A surface that mixes exposed hydrocarbon with charged groups asks a binder to cover the first without stranding the second. The site on this histidine kinase from Sphingobacteriaceae, formed by helices and loops, posed that problem for a nanobody. All structures and outcomes described here were predicted computationally, and none was measured.

Target sequence: MKPQGIHILIIDDDEINNFIAGKLIKKVQENTVVNTCLNGLDGINYVKSKIDSDDFPDIIFLDINMPVMNGWEFLDLYSDLTSKIKKEVTINMLSSSVYNEDIEKAKIYPSVNKFISKPLTIEKIQNLFDGLKITQ

Starting nanobody: EVQLVESGGGLVQPGGSLRLSCTASGMDISKKFVGWYRQAPGNQRELAATISLYGNLYYADSVKGRFTISRDKNTVYLQMNSLKPEDTAVYYCHLFFVSSLGDLLNYWGQGTQVTVSS

Computed backbone of the complex, before any changes:
Amino acid sequence: MKPQGIHILIIDDDEINNFIAGKLIKKVQENTVVNTCLNGLDGINYVKSKIDSDDFPDIIFLDINMPVMNGWEFLDLYSDLTSKIKKEVTINMLSSSVYNEDIEKAKIYPSVNKFISKPLTIEKIQNLFDGLKITQ
Amino acid sequence: EVQLVESGGGLVQPGGSLRLSCTASGMDISKKFVGWYRQAPGNQRELAATISLYGNLYYADSVKGRFTISRDKNTVYLQMNSLKPEDTAVYYCHLFFVSSLGDLLNYWGQGTQVTVSS
């Protein structure tokens, strides 16, 4: 466990939903630091900027549909960086509509943990954290 | 090492047109992330137009319908029509990719000045 808490990165183009999700994450687990990016380009540059830092994300929430660089393009680039990433990171895909084709596509990316339908709720966040054993 | 050489900037009257070019010497950019950013005096650098890894086009709201981004094998273009004084800025070519060694690389041109003035 990092001294500064659990680092969470939200990559989603919806500023209002990002703000709300950050508040809900903090309510479920106060020992968290939440940062946000509004597209995949800003997201991948954030990941690179932290790659040797104690602040590197433990958990990423990744929206599929975003301007500039979408979630699939982020995953392709992230896959190219994994040889330099020195810890286990889980990526959770966010989508308003979960299609079987997207679920099958995600299986080729080992870092993807699960799909979560938007909006993030306290229950969904709690279930994710319980599955990752964060409360222990 | 990649060098980006920009051209096509200059002084133009409102309503005029300019075409910016950015050549990536010795590199095929047809499947890389490319774009144009701009920086007006006193402002932060802002994104104007991009072509994604998958070929999807993005335009900032301020230029949509007036600017067209395109590319060939080693050159990215920005066709700027119906230019306004608000488009006055230094325009920077941007190339982004991950190297074979896993390094995330952002390359920027030196910038080319576009001035829209009557």
């Amino acid at each position: 466990m990092k001294p500064q808490g659990i680092h969470i990165l939200i990559i989603d183009d919806d500023e209002i939903n990002n703000f709300i999700a950050g508040k809900l994450i903090k309510k479920v687990q106060e020992n968290t630091v939440v940062n946000t990016c509004l597209n995949g380009l800003d997201g991948i540059n954030y990941v690179k900027s932290k790659i040797d830092s104690d602040d590197f994300p433990d958990i990423i929430f990744l929206d599929i549909n975003m301007p500039v660089m979408n979630g699939w393009e982020f995953l392709d680039l992230y896959s190219d960086l994994t040889s330099k990433i020195k810890k286990e990171v889980t990526i959770n895909m966010l989508s308003s509509s979960v299609y079987n084709e997207d679920i099958e596509k995600a299986k080729i990316y080992p870092s993807v943990n699960k799909f979560i339908s938007k909006p993030l709720t306290i229950e969904k966040i709690q279930n994710l954290f319980d599955g990752l054993k964060i409360t222990q | 090492e990649v060098q980006l050489v920009e051209s096509g900037g200059g002084l133009v009257q409102p309503g005029g047109s300019l075409r910016l070019s950015c050549t990536a010497s010795g590199m095929d950019i047809s499947k890389k992330f490319v774009g144009w950013y701009r920086q007006a005096p006193g402002n932060q650098r802002e994104l104007a137009a991009t072509i994604s890894l998958y070929g999807n086009l993005y335009y900032a709201d301020s230029v949509k319908g007036r600017f067209t981004i395109s590319r060939d094998k080693n050159t990215v273009y920005l066709q700027m029509n119906s230019l306004k004084p608000e488009d006055t800025a230094v325009y920077y070519c941007h190339l982004f990719f991950v190297s074979s060694l896993g390094d995330l690389l952002n390359y920027w041109g030196q910038g080319t000045q576009v001035t829209v003035s009557s």

Residues were numbered sequentially along each chain, not by an antibody scheme. Each mutant carried one nanobody substitution and was compared with the parent sequence, the best design at that point.

## Phe33Tyr

Phe33 in CDR1 lay against target Leu41, Val68 and Met69. For the complex, Phe33Tyr was predicted to be an affinity-reducing change. The mutant had no reliable binding geometry, possibly because this nonpolar patch offered the added hydroxyl no partner.

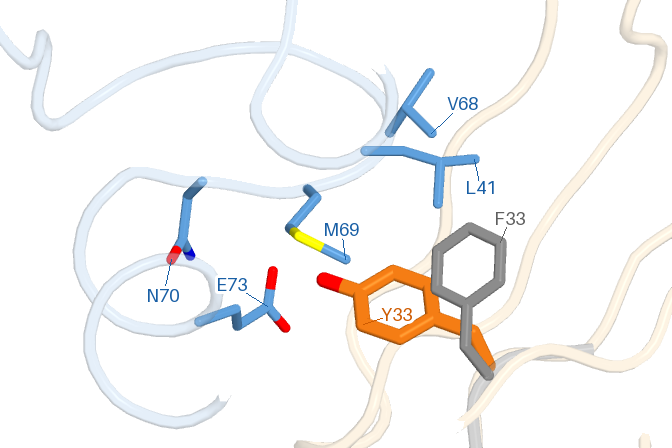
Phe33Tyr, with the old side chain in gray, the new in orange, and target residues including Leu41, Val68 and Met69 in blue. Only one of the repeated predictions is pictured each time, with dashes for its possible hydrogen bonds; the text goes by what most predictions agree on, which may be fewer bonds.

## Leu53Val

Leu53 in CDR2 touched target Glu73 and Leu77, and its backbone hydrogen-bonded to Glu73. The modelled grip of Leu53Val loosened. Its placement was uncertain, but the shorter valine may have failed to reach Leu77.

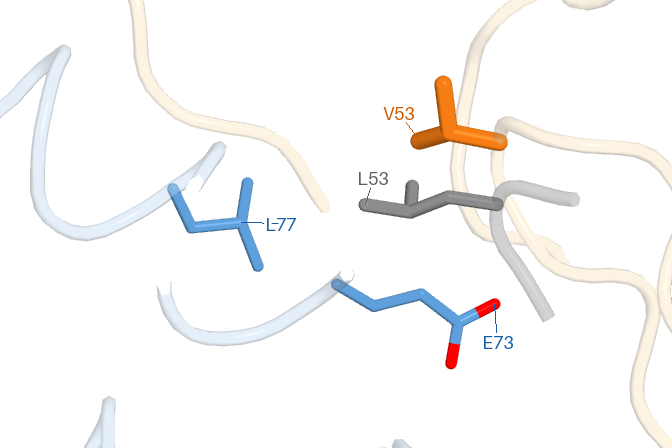
Leu53Val beside target Glu73 and Leu77.

## Tyr54Phe

Tyr54 in CDR2 rested on target Trp72 and Glu73, hydrogen-bonding to Asp76, to the Trp72 backbone and, through its own backbone, to Glu73. Given Tyr54Phe, predicted binding dropped. No dependable complex emerged; the ring probably needed a polar group to engage Asp76.

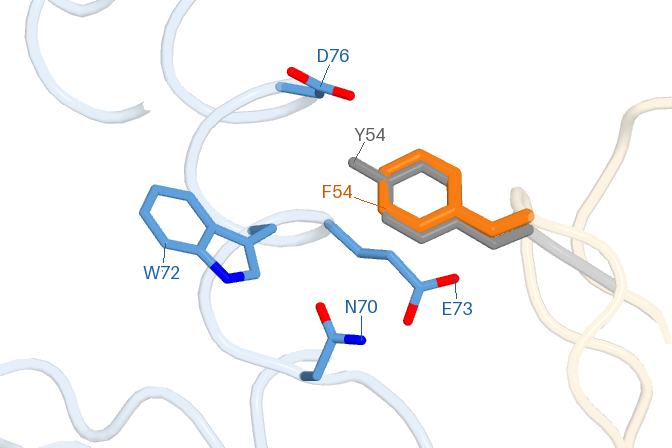
Tyr54Phe with target Trp72, Glu73 and Asp76.

## Tyr58Leu

Tyr58 in CDR2 covered the target's loop residues Pro67 and Val68. Tyr58Leu was computed to reduce affinity. The new contacts were unresolved, but leucine lacks the flat aromatic face that often suits proline.

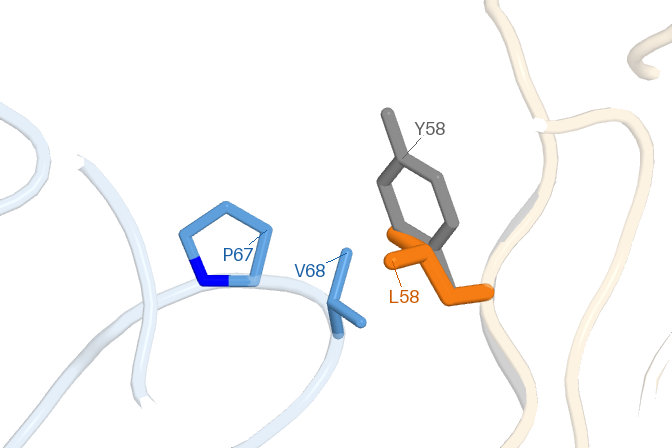
Tyr58Leu, overlaid on the parent's pose, near target Pro67 and Val68.

## Ser52Thr

Ser52 in CDR2 hydrogen-bonded to target Glu73. With Ser52Thr, the predicted hold on the target weakened. The mutant could not be positioned reliably. Since threonine retains a hydroxyl, its extra methyl may have caused crowding.

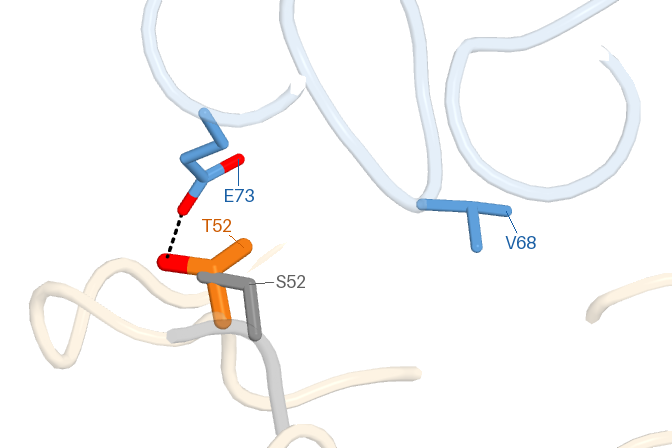
Ser52Thr near target Val68 and Glu73.

## Tyr58Arg

Tyr58Arg replaced the ring over target Pro67 and Val68 with a flexible, charged chain. Computed binding fell. No trustworthy pose resulted, and arginine was presumably a poor match for this nonpolar stretch.

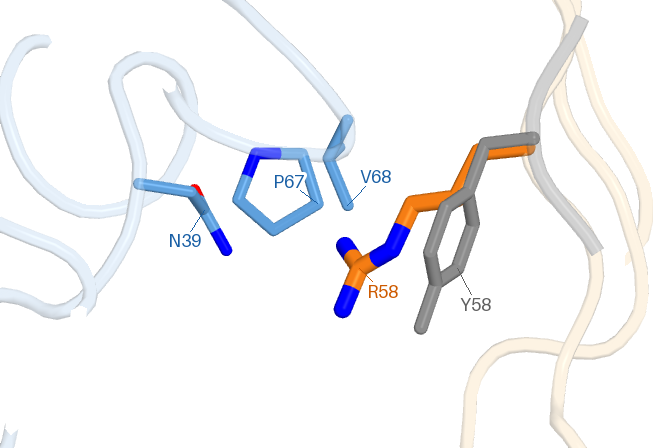
Tyr58Arg, overlaid on the parent's pose, with target Asn39, Pro67 and Val68.

## Tyr58Phe

Tyr58Phe removed only the hydroxyl from the ring covering target Pro67 and Val68. The change was predicted to be roughly affinity-neutral. Phenylalanine kept the same contacts, suggesting that the ring mattered more than the hydroxyl. The starting nanobody remained the parent sequence.

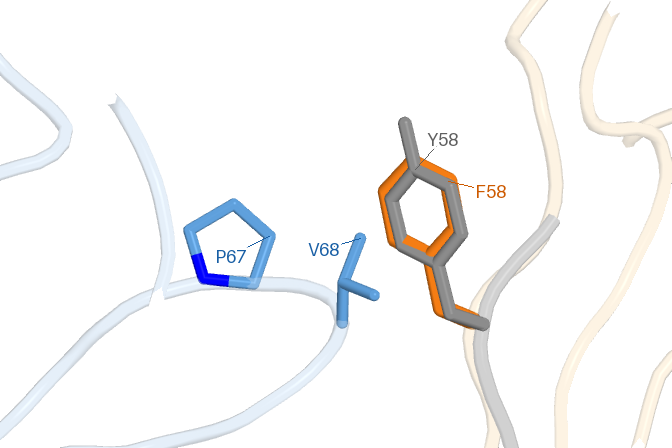
Tyr58Phe beside target Pro67 and Val68.

## Gly102Asn

Gly102 in CDR3 only grazed target Asp80, Leu81 and Lys84. The modelled grip of Gly102Asn tightened, and the substitution was carried forward. Asn102 settled against Asp80 and made a backbone hydrogen bond to Lys84, which plausibly anchored the loop to this helix.

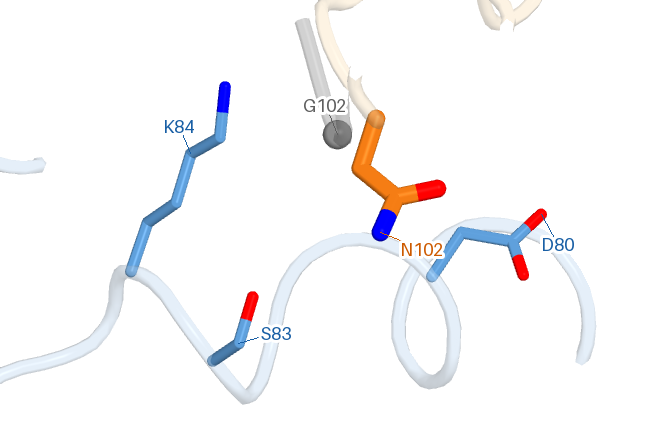
Gly102Asn with target Asp80, Ser83 and Lys84.

## Val98Ala

In the new parent sequence, Val98 in CDR3 contacted target Asp80. Given Val98Ala, predicted binding rose, and the substitution was kept. Alanine still met Asp80, and binder Leu104 gained contact with target Leu77, although binder Leu101 lost a backbone hydrogen bond to target Lys84. The smaller residue may have let the loop seat more favorably.

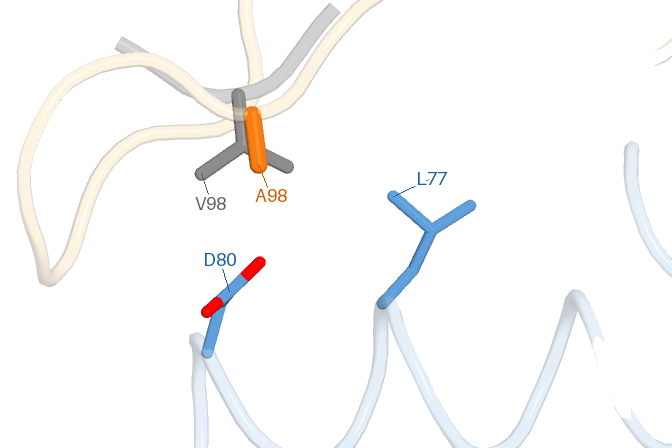
Val98Ala near target Leu77 and Asp80.

## Phe96Leu

Phe96 in CDR3 pressed against target Leu41, Ile44, Met69 and Leu77. Phe96Leu was predicted to enhance affinity greatly, and this mutant became the parent sequence. Leucine only brushed those residues and target Asn45, while binder Leu104 lost a backbone hydrogen bond to target Lys48. The contacts did not explain the gain; relief of crowding was one possibility.

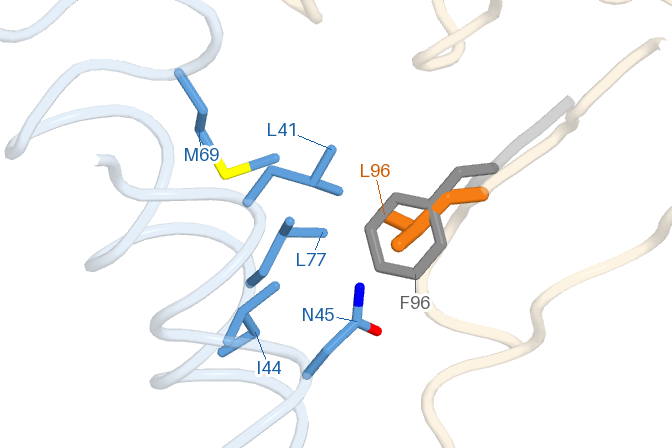
Phe96Leu among target Leu41, Ile44, Asn45, Met69 and Leu77.

## Tyr58Arg in the updated parent

Binder Tyr58 still lay over target Pro67 and Val68 when Tyr58Arg recurred. The computed grip loosened sharply. Again no credible arrangement was found, consistent with a preference for an aromatic ring in both backgrounds.

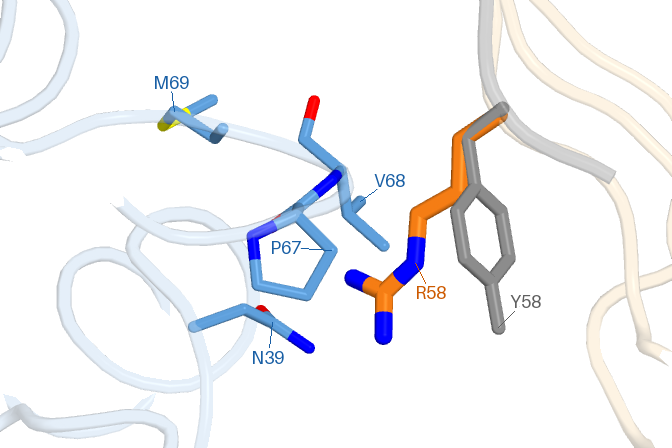
Tyr58Arg, overlaid on the parent's pose, near target Pro67, Val68 and Met69.

## Ser52Asn

Ser52Asn put an amide in place of the hydroxyl bonded to target Glu73. Predicted binding dropped steeply. Asn52 kept a hydrogen bond to Glu73 and leaned against it, and binder Leu104 regained its backbone bond to target Lys48, but binder Tyr54 lost its backbone bond to Glu73. The larger side chain probably disturbed the fit of CDR2 around that carboxylate.

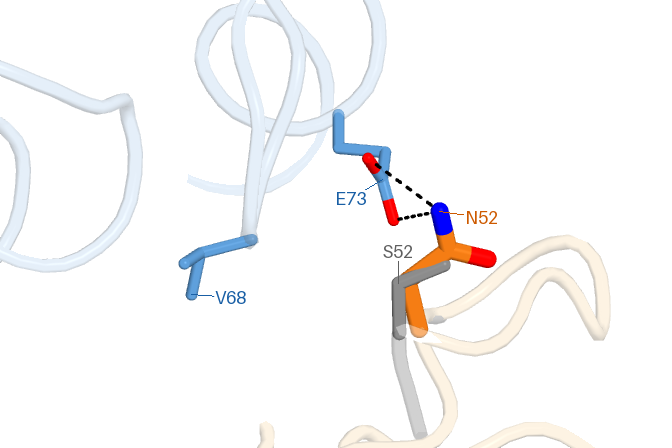
Ser52Asn with target Val68 and Glu73.

## Leu53Lys

Binder Leu53 still spanned target Glu73 and Leu77, with its backbone bonded to the former. Leu53Lys was modelled as a strongly affinity-reducing change. Lysine found no lasting partner, despite the nearby acid. Binder Tyr54 lost its Trp72 contact and backbone bond to Glu73, and binder Leu104 left Leu77.

Binder Asn56 gained a hydrogen bond to target Glu73, and binder Asn102 a contact with target Asp80, but these apparently did not compensate. Together with Leu53Val, this suggested a need for both leucine's reach and its nonpolar tip.

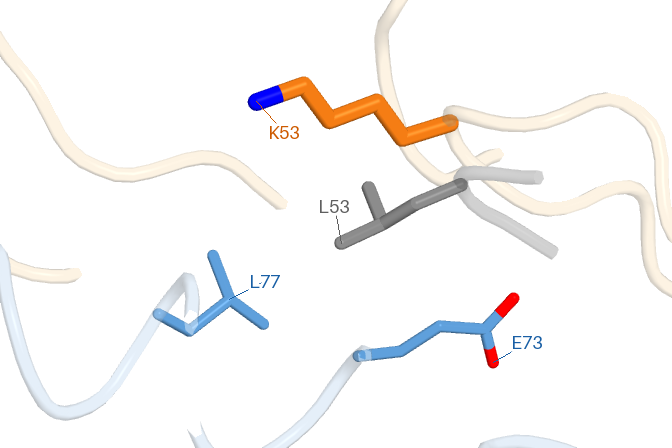
Leu53Lys beside target Glu73 and Leu77.

## Ser52Arg

Ser52Arg placed a long, cationic chain where serine had bonded to target Glu73. The predicted grip slackened greatly. The binding mode was left undefined; as with threonine and asparagine, excess bulk was the likely cause, even with a complementary charge.

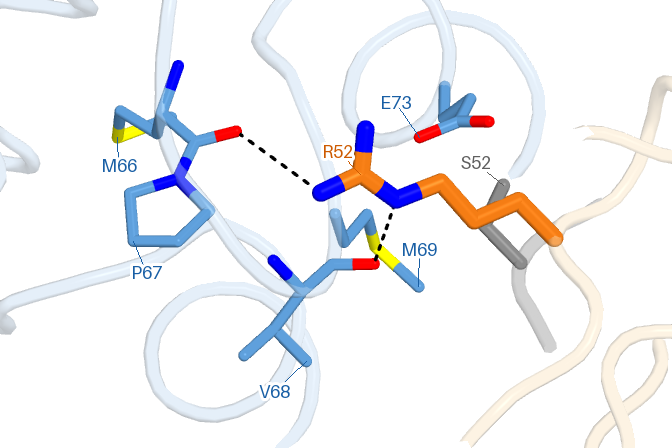
Ser52Arg near target Val68, Met69 and Glu73.

## Asn56Gly

Asn56 in CDR2 made only marginal contact with target Asn70. Given Asn56Gly, computed binding stayed about level, and the parent sequence was retained. Glycine had no persistent contact, so the original side chain probably contributed little.

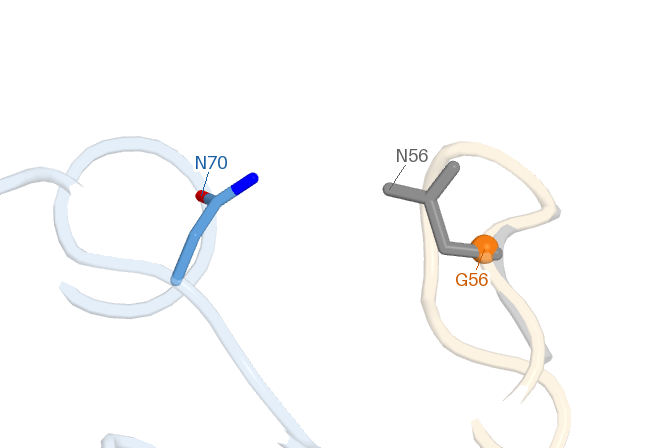
Asn56Gly beside target Asn70.

## Tyr54His

Binder Tyr54 lay on target Trp72 and Glu73, with a hydrogen bond to Asp76 and a backbone bond to Glu73. Tyr54His was predicted to be about neutral for affinity and was not adopted. Histidine preserved all these interactions, probably because its ring, unlike phenylalanine's, can donate a hydrogen bond.

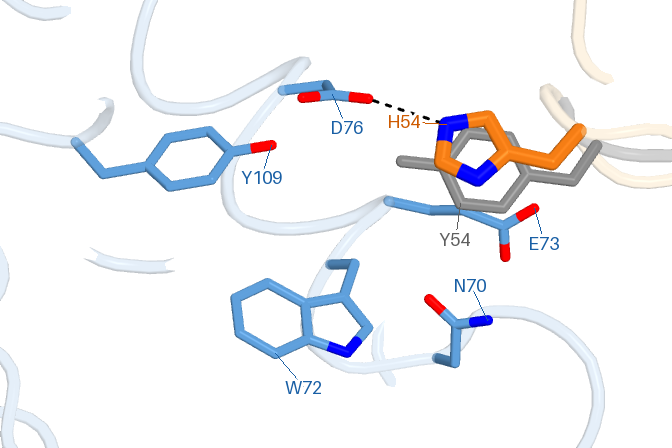
Tyr54His with target Trp72, Glu73 and Asp76.

## Final design and site preferences

The best design combined Gly102Asn, Val98Ala and Phe96Leu, all in CDR3. It was predicted to bind far better than the starting nanobody, and its interface was modelled with confidence.

Final sequence: EVQLVESGGGLVQPGGSLRLSCTASGMDISKKFVGWYRQAPGNQRELAATISLYGNLYYADSVKGRFTISRDKNTVYLQMNSLKPEDTAVYYCHLLFASSLNDLLNYWGQGTQVTVSS

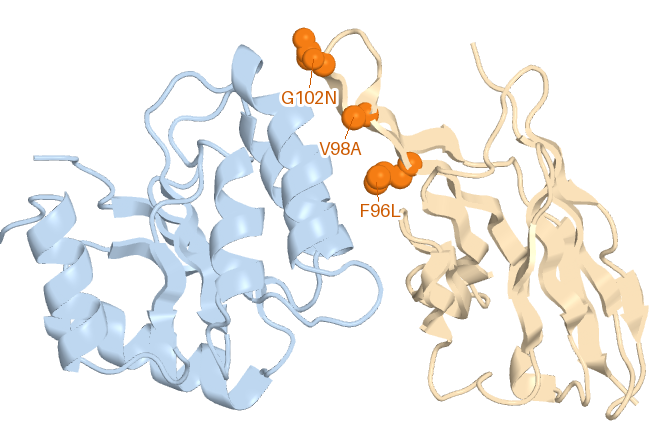
The final complex, with the target in pale blue, the binder in pale orange and the substituted side chains as orange spheres.

Along the target's helices, the predictions favored a CDR3 with leucine rather than phenylalanine at 96, a small alanine at 98 against target Asp80, and asparagine at 102, backbone-bonded to target Lys84. Binder Asp103 formed salt bridges with target Lys48 and Lys84, binder Leu104 covered target Ile44, Lys48, Leu77 and Leu81, and binder Asn106 bonded to target Asn45. These positions were never varied, nor was framework Leu47, which touched target Val68.

Over the target's nonpolar loop, the predictions favored phenylalanine at binder position 33 and either tyrosine or phenylalanine at 58. Around target Glu73 and Asp76, they favored a compact serine at 52, leucine at 53 and a hydrogen-bonding ring at 54, while the side chain at 56 appeared dispensable. They disfavored a hydroxyl at 33, added bulk at 52, a shortened chain at 53, a wholly nonpolar ring at 54, loss of the ring at 58, and positive charges at 52 or 53, however close the target's acid lay.